Scientist: The target is the regulator of ribonuclease activity B domain-containing protein from Rathayibacter.

Target sequence: MSEQSTAPDTSAVGTPAPGTPVSSAPVSSTPASSRPSALEAQRERAAQQLEVRLRYGDQVCELREVDHFAVFSSRSRARRAGRALVASGFEIAISRLRLRLVLVASHHAAVDEEATTAFLRQVIDAVEREGGRYDGWRAEIVPAH

Starting binder: EEEEAALLFAYLRPLREFRRRRRFRFRIIRFRRRFRGGRFVLILLLEEEDENGNRRNFLMISS

Predicted starting complex, target first:
Amino acid sequence: MSEQSTAPDTSAVGTPAPGTPVSSAPVSSTPASSRPSALEAQRERAAQQLEVRLRYGDQVCELREVDHFAVFSSRSRARRAGRALVASGFEIAISRLRLRLVLVASHHAAVDEEATTAFLRQVIDAVEREGGRYDGWRAEIVPAH
Amino acid sequence: EEEEAALLFAYLRPLREFRRRRRFRFRIIRFRRRFRGGRFVLILLLEEEDENGNRRNFLMISS
């Protein structure tokens, strides 16, 4: 039965504010890509993670351990990305998981919106420059005192 | 639940090799699914114990 008396805690099907100009076909509708870039996708995920961190009382501007995950089709590509990241202060490890090479890159950083955007750009660029795929990241929770 | 375990395993094994002196105790304490344009997001809470016995908690988002 696909009944879902979905509780409508969403009585906020709000009326849009009248200040929203819909006056025109705005931006050039070059859907040059309907798929988001890796950075764009990861920023969206980071925003969702930030929401959870704030609920847990995470002190998001404090430095904490952050680990990044990427996969590569060859060890030489993973090594080149790893060397670039080591030069930027990351600690890295490469291991084999089935048919893929997994790179883990670790550093310390804050996880507010600005800091997260910065390290996502940095790591994704290094990974994609060598043809890898950025898979995601994790970071410690830093509770209030 | 099995999908959650597979996602954890995909990331946790390289982490265990990377951080061999840590003990990993992970829980799916928070599981979140969000439809925004049809996308699903899982948010996982992972607990680790370092070599000194200190507990450390991590959040991870996996697709």
């Amino acid at each position: 039965m696909s009944e879902q008396s979905t509780a409508p805690d969403t009585s906020a099907v709000g009326t849009p504010a009248p200040g929203t100009p819909v006056s025109s076909a705005p931006v050039s509708s070059t859907p040059a890509s309907s798929r988001p870039s890796a950075l764009e996708a990861q920023r969206e995920r980071a925003a969702q993670q930030l929401e959870v961190r704030l609920r847990y009382g995470d002190q998001v501007c404090e430095l904490r351990e952050v680990d990044h995950f990427a996969v590569f089709s060859s060890r030489s590509r993973a090594r080149r990305a790893g060397r670039a990241l080591v030069a930027s202060g990351f600690e890295i490890a490469i291991s084999r998981l089935r048919l893929r090479l997994v790179l883990v890159a670790s550093h310390h950083a804050a996880v507010d919106e600005e800091a997260t955007t910065a390290f996502l750009r940095q790591v994704i660029d290094a990974v994609e420059r060598e043809g890898g795929r950025y898979d995601g990241w994790r970071a410690e929770i830093v509770p209030a005192h | 639940e099995e999908e959650e375990a597979a996602l954890l395993f995909a990331y946790l094994r390289p982490l265990r090799e990377f951080r061999r002196r840590r003990r990993f105790r992970f829980r799916i304490i928070r599981f979140r699914r969000r439809f925004r344009g049809g996308r699903f997001v899982l948010i996982l809470l992972l607990e680790e114990e370092d070599e000194n016995g200190n507990r450390r908690n991590f959040l991870m988002i996996s697709s």

Colleague: Every structure and every effect on binding here comes from computational prediction rather than measurement.

Scientist: What happens when the binder's Phe58 changes to His?

Colleague: That is predicted to weaken binding. On the third strand, Phe58 lies against the target's Glu65, Arg138, Ala139 and Glu140. Histidine hydrogen-bonds to Arg138 but loses Glu65, and several salt bridges elsewhere disappear. The larger, nonpolar ring probably covers this patch better.

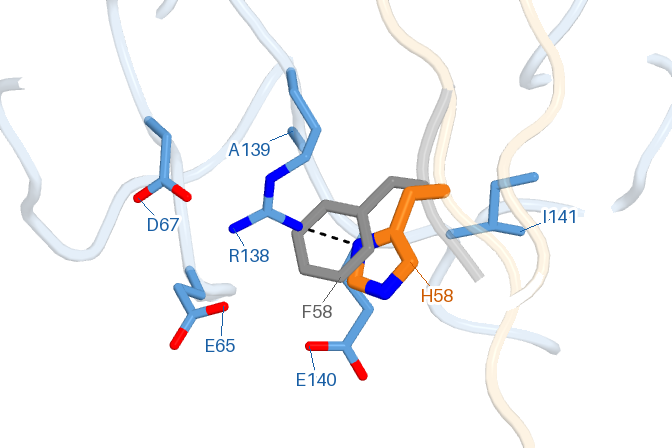
Phe58 to His near Glu65, Arg138 and Glu140, with the old side chain gray, the new one orange and target residues blue. Here and below, any dashes link polar atoms that lie close in one sampled model; the text follows the consensus of the predictions, so the two can differ.

Scientist: And Leu15 to Val, in the binder's helix?

Colleague: Predicted binding is about the same. Leucine reaches the target's Asp67, Phe69 and Arg138, while the shorter valine meets Val104 instead. One contact patch seems to replace another.

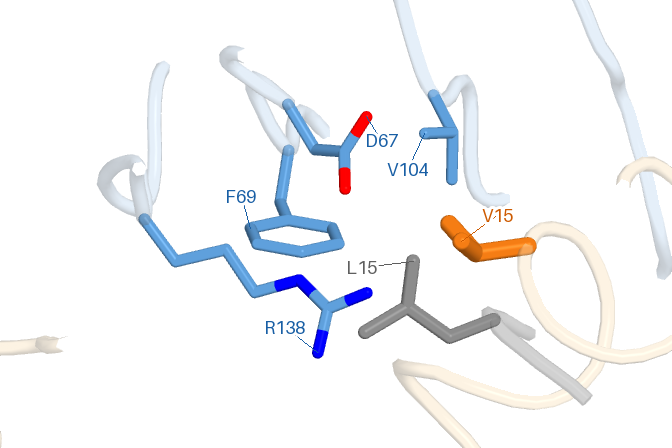
Leu15 to Val, with target Asp67, Phe69, Val104 and Arg138.

Scientist: What about Arg19 to Tyr with Arg56 to Lys?

Colleague: The pair leaves predicted binding essentially unchanged. Helix residue Arg19 forms salt bridges with the target's Glu65, Asp67 and Glu91. Tyrosine hydrogen-bonds to Glu65 and Asp67 and retains the bond to Ser106, which may compensate. Lys56 preserves the salt bridge to Glu65.

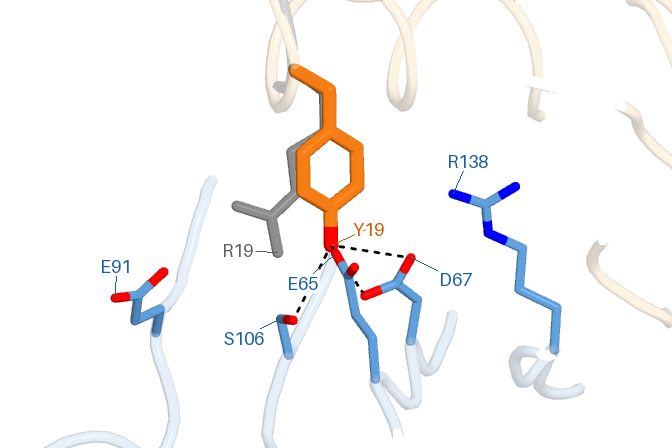
Arg19 to Tyr, with target Glu65, Asp67, Glu91 and Ser106.

Scientist: How does Ile61 to Val fare?

Colleague: It makes little difference to predicted binding. Both side chains rest against the target's Arg45 and Gln49 from the third strand, so the extra carbon looks dispensable.

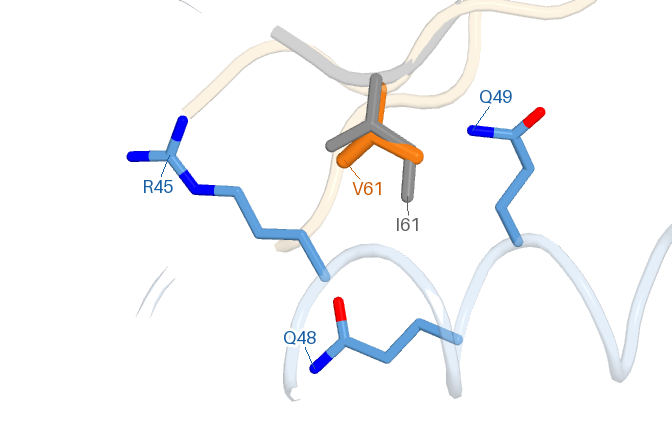
Ile61 to Val, with target Arg45, Gln48 and Gln49.

Scientist: Suppose we combine Tyr11 to Val, Val41 to Gln, Arg56 to His and Met60 to Arg.

Colleague: This variant is predicted to weaken binding greatly, and it cannot be placed reliably on the target. Originally, Tyr11 and Met60 both contact the target's Phe69, Val41 meets Gln48, and Arg56 pairs with Glu65 and Glu140. Shrinking the ring or bringing a positive charge near the target's Arg138 could hurt, but no mutation is isolated.

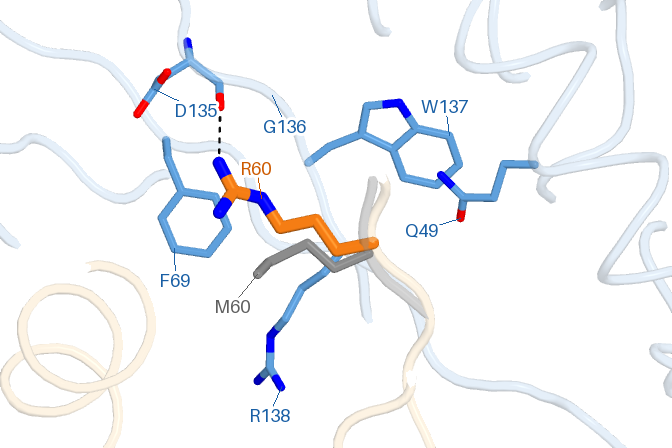
Met60 to Arg, with target Phe69, Asp135 and Arg138.

Scientist: Then Arg22 to Val, Arg32 to His, Arg36 to Ser and Glu48 to Thr?

Colleague: Together they are predicted to weaken binding sharply. The old residues form salt bridges with the target's Glu65, Glu51, Glu44 and Arg138, respectively, and all are lost. His32 finds the target's Val52 and Tyr56, and Ser36 hydrogen-bonds to Glu44, apparently without making up the loss.

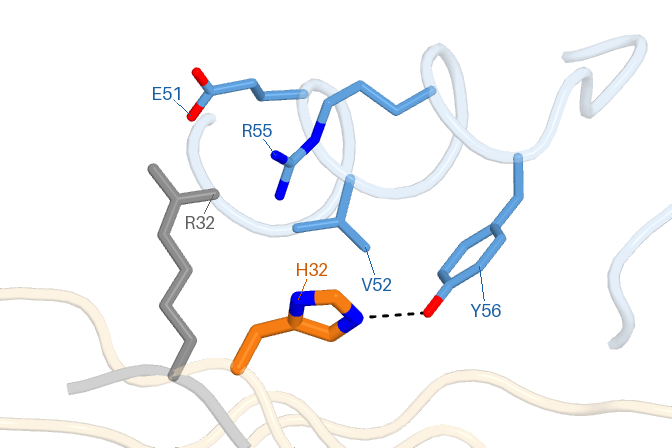
Arg32 to His, with target Glu51, Val52, Arg55 and Tyr56.

Scientist: What does Val41 to Asn do?

Colleague: It is predicted to strengthen binding, and this becomes the working design. On the second strand, valine sits against the target's Gln48, whereas asparagine only grazes Arg45 and Gln48. An amide may suit these polar neighbors, though the local contacts do not explain the gain. Elsewhere, the binder's Arg21 gains a salt bridge to the target's Glu65 and the helix contacts rearrange.

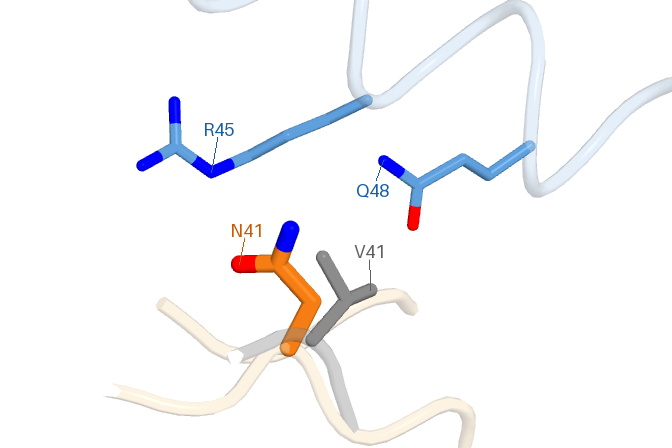
Val41 to Asn, with target Arg45 and Gln48.

Scientist: And Ser62 to Arg, near the binder's end?

Colleague: Much weaker binding is predicted. Serine has no lasting target contact, and arginine merely brushes the target's Asp135. The contacts leave so large a drop unexplained.

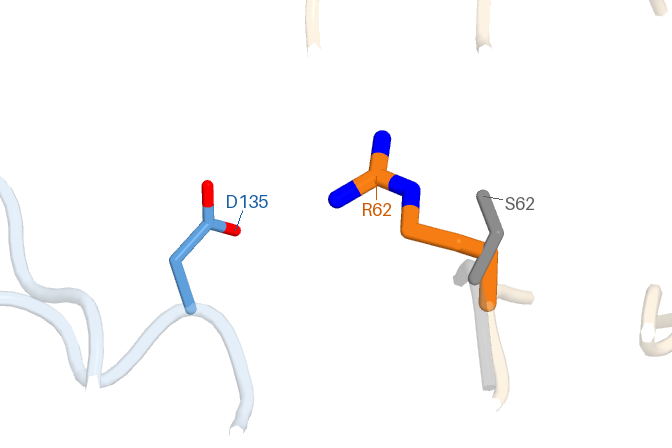
Ser62 to Arg, with target Asp135.

Scientist: How about Phe18 to Val with Glu48 to Trp?

Colleague: They are predicted to weaken binding severely. Phe18 touches the target's Ala93 and Glu48 pairs with its Arg138, but neither replacement holds a contact. The binder shifts, and its Arg19 loses the target's Asp67 and Ser106. Either mutation could be responsible.

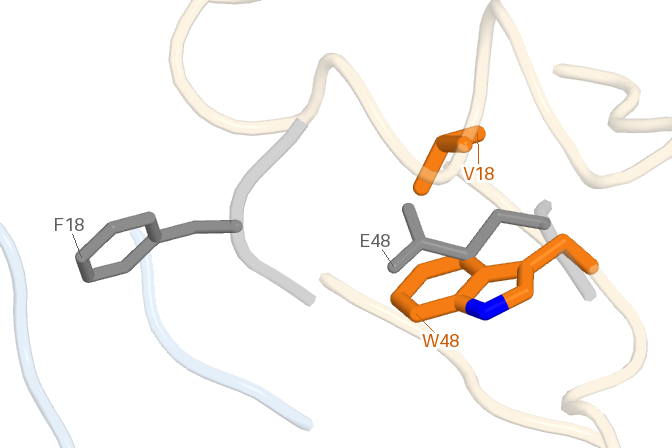
Phe18 to Val and Glu48 to Trp, with the old binder overlaid on the new pose and no target residue close enough to draw.

Scientist: What follows from Leu12 to Asn and Arg33 to Val?

Colleague: This pair is predicted to weaken binding. Leu12, in the helix, skims the target's Arg138, and Arg33, on the first strand, leans on its Gln48. Both contacts vanish, as does the binder's Arg21 salt bridge, so the cost may be shared.

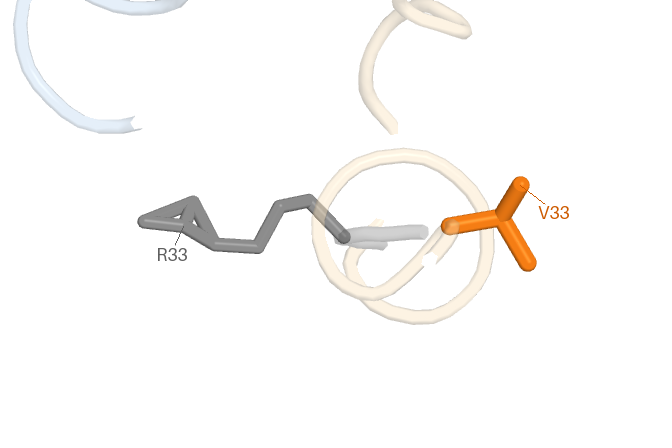
Arg33 to Val, with the old binder overlaid on the new pose and no target residue within drawing range.

Scientist: And Leu46 to Ile?

Colleague: Predicted binding holds steady. Either residue makes only glancing contact with the target's Arg138 from the second strand, so the different branching probably matters little.

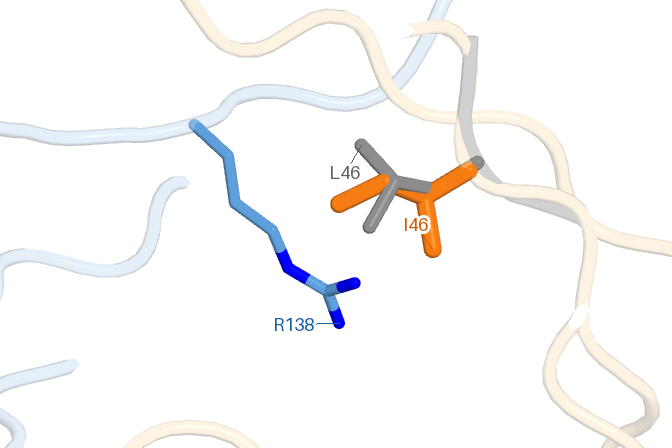
Leu46 to Ile, with target Arg138.

Scientist: Consider Arg21 to Phe, Asn41 to Gln, Phe58 to Gly and Ile61 to Leu.

Colleague: The set is predicted to weaken binding drastically, with no dependable docking arrangement. It removes the charge pairing with the target's Glu65 and the ring covering Arg138 through Glu140, and alters residues facing Arg45 and Gln48. Losing the ring is a plausible cause, given the earlier histidine result, but only one of several.

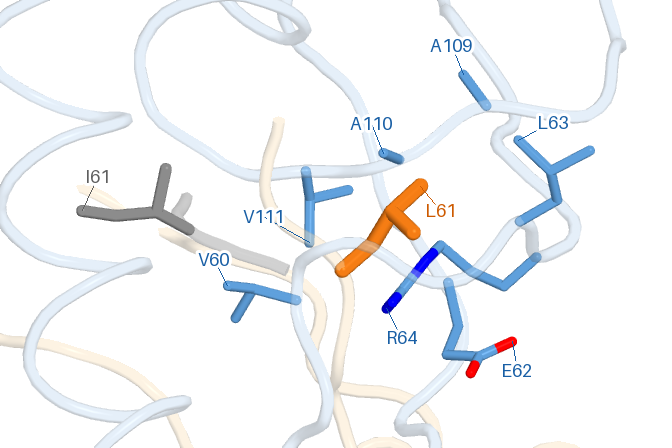
Ile61 to Leu, with the variant overlaid on the earlier pose near target Val60, Glu62, Leu63 and Arg64.

Scientist: What about Arg21 to Leu with Phe24 to Lys, in the loop after the helix?

Colleague: The prediction is far weaker binding. Arg21 gives up its salt bridge to the target's Glu65, and Phe24 its light touch on Arg138. Neither newcomer engages the target. The missing charge pair may matter, though it is not tested alone.

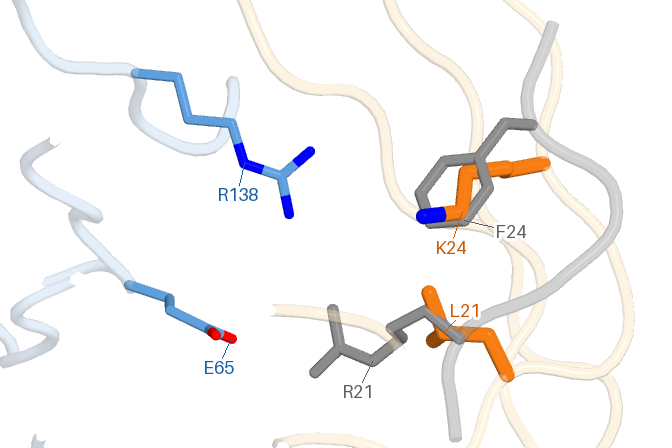
Arg21 to Leu and Phe24 to Lys, with target Glu65 and Arg138.

Scientist: And Tyr11 to Trp, Arg13 to Lys, Leu45 to Ala and Ile61 to Thr?

Colleague: These are predicted to weaken binding substantially. Tryptophan keeps tyrosine's contacts with the target's Phe69, Val102 and Asp135 and adds Val71. Thr61 hydrogen-bonds to the target's Gln49 and Trp137 backbone, Lys13 stays peripheral, and Ala45 loses a faint contact with Ile141. The binder's Arg21 salt bridge also goes, but the contacts offer no clear culprit.

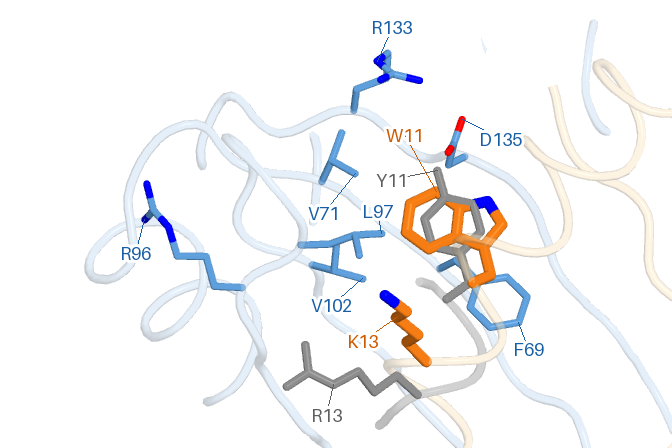
Tyr11 to Trp and Arg13 to Lys, with target Phe69, Val71, Leu97, Val102 and Asp135.

Scientist: What if Leu12 to Asp accompanies Phe58 to His?

Colleague: Predicted binding falls steeply, and the binder's placement becomes uncertain. Both original residues touch the target's Arg138, Leu12 only lightly. His58 is already unfavorable alone in the starting design, and replacing a hydrophobic helix residue with aspartate may add to that.

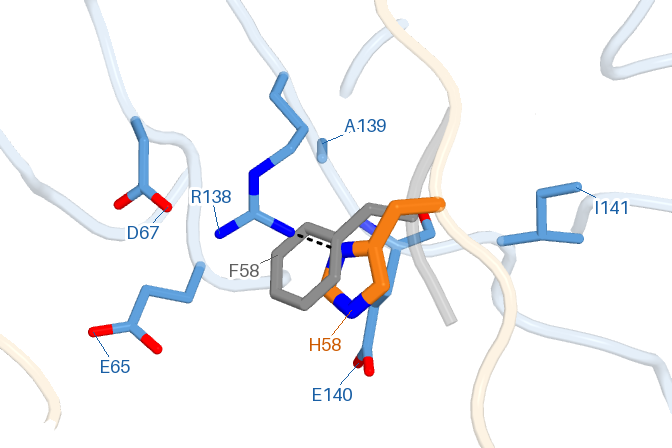
Phe58 to His, with target Glu65, Arg138, Ala139 and Glu140.

Scientist: How do Pro14 to Ile, Leu15 to Val, Ile28 to Val and Ile61 to Val fare together?

Colleague: They are predicted to strengthen binding, and all enter the working design. Pro14 meets only the target's Val104, while isoleucine spans Ser95, Val102 and Val104. Val15 settles against Phe69, Val28 stays off the interface, and Val61 rests on Arg45 and Gln49. Isoleucine could fill the hydrophobic patch and steady the helix better than proline. Val15 and Val61 are each neutral in the starting design, which points toward Ile14 without isolating it.

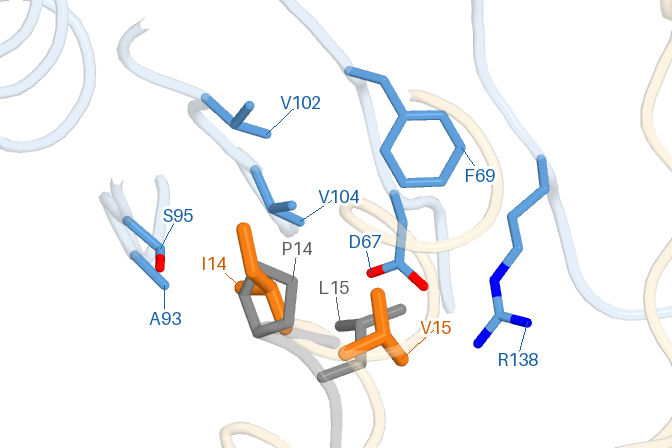
Pro14 to Ile and Leu15 to Val, with target Phe69, Ser95, Val102 and Val104.

Scientist: And Phe31 to Arg with Arg36 to Ser?

Colleague: Stronger binding is predicted, so both join the working design. Position 31 makes no lasting target contact either way. Arg36 has by now lost its salt bridge, and serine just reaches the target's Glu44. The binder's neighboring Phe35 now lies against Glu44 and hydrogen-bonds to it through the backbone. The loop may sit better, though either mutation could cause that.

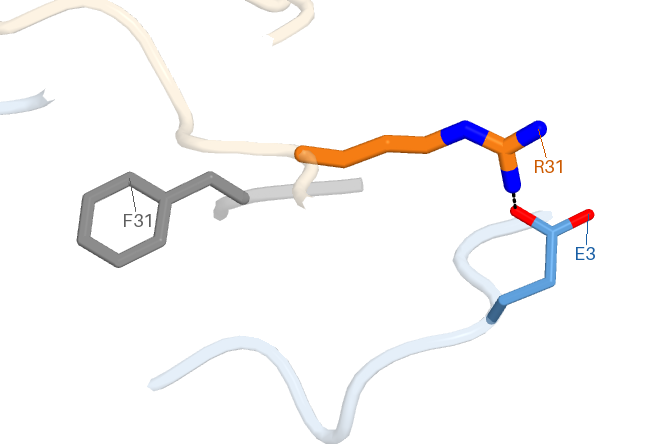
Phe31 to Arg, with the old binder overlaid on the new pose near target Glu3.

Scientist: What about Ala10 to Asn, Arg13 to Pro, Arg33 to Tyr and Phe58 to Lys?

Colleague: This variant is predicted to weaken binding heavily and has no trustworthy bound position. Beforehand, Ala10 and Arg13 brush the target's Leu97, Arg33's backbone bonds to Gln48, and Phe58 covers Arg138. Proline could disrupt the helix and lysine could repel Arg138, but their effects cannot be separated.

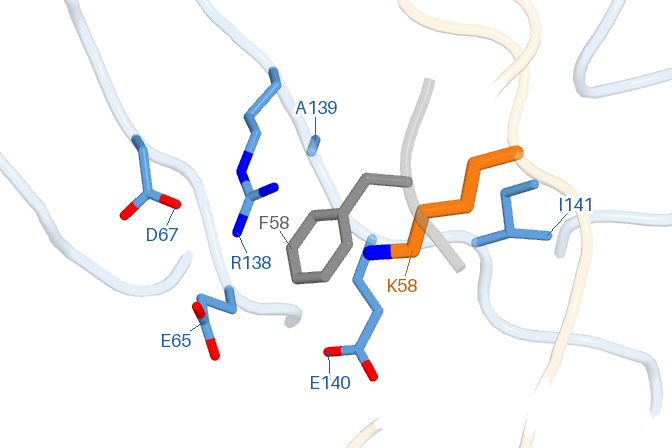
Phe58 to Lys, with the variant overlaid on the earlier pose near target Glu65, Arg138 and Glu140.

Scientist: And Val15 to Ile?

Colleague: There is no appreciable change in predicted binding. Isoleucine keeps valine's contacts with the target's Asp67, Phe69 and Val104 and adds Arg138, with no evident benefit. Valine stays.

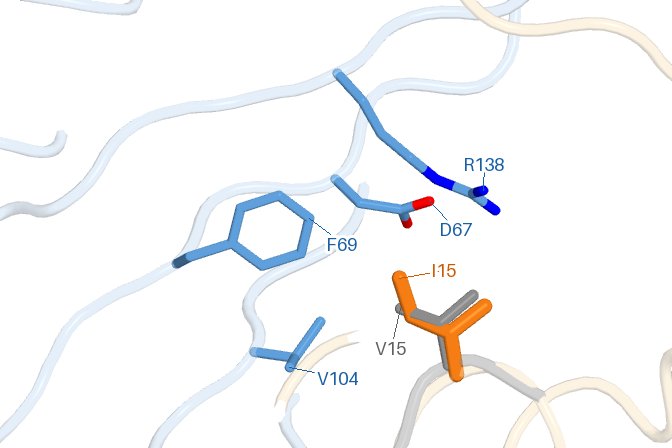
Val15 to Ile, with target Asp67, Phe69, Val104 and Arg138.

Scientist: Which design is best overall?

Colleague: The one carrying Ile14, Val15, Val28, Arg31, Ser36, Asn41 and Val61. It is predicted to bind far more strongly than the start, with a confidently modelled interface.

Its sequence is: EEEEAALLFAYLRIVREFRRRRRFRFRVIRRRRRFSGGRFNLILLLEEEDENGNRRNFLMVSS

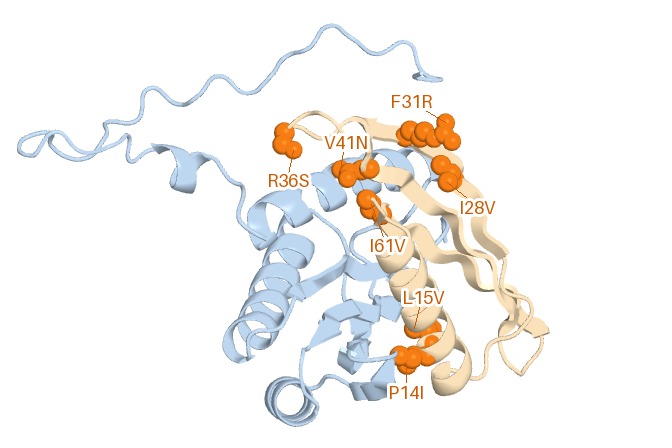
The final complex, with the target pale blue, the binder pale orange and side chains that differ from the start as orange spheres.

Scientist: So what does this target want from a binder?

Colleague: The predictions favor a helix that lays Tyr11, Ile14, Val15 and Phe18 across the target's sheet around Phe69, Ala93, Val102 and Val104. Position 15 accepts valine, leucine or isoleucine. The target's acidic Glu65, Asp67 and Glu91 suit positive or hydrogen-bonding partners, supplied by Arg19 and Arg21, while the binder's Glu48 complements the target's Arg138.

The binder's third strand makes backbone hydrogen bonds to the target's Ala139 and Ile141, with Phe58, Leu59 and Met60 providing nonpolar cover and valine or isoleucine at 61. Facing the target's helix, the predictions favor Asn41, which ends up hydrogen-bonded to Gln48, and a loop seated against Glu44.

They argue against histidine at 58 and arginine at 62. More tentatively, since the evidence comes from combined mutations, they discourage other replacements of Phe58, shrinking the rings at 11 and 18, polar residues at 12, and removing the charges at 21 and 48.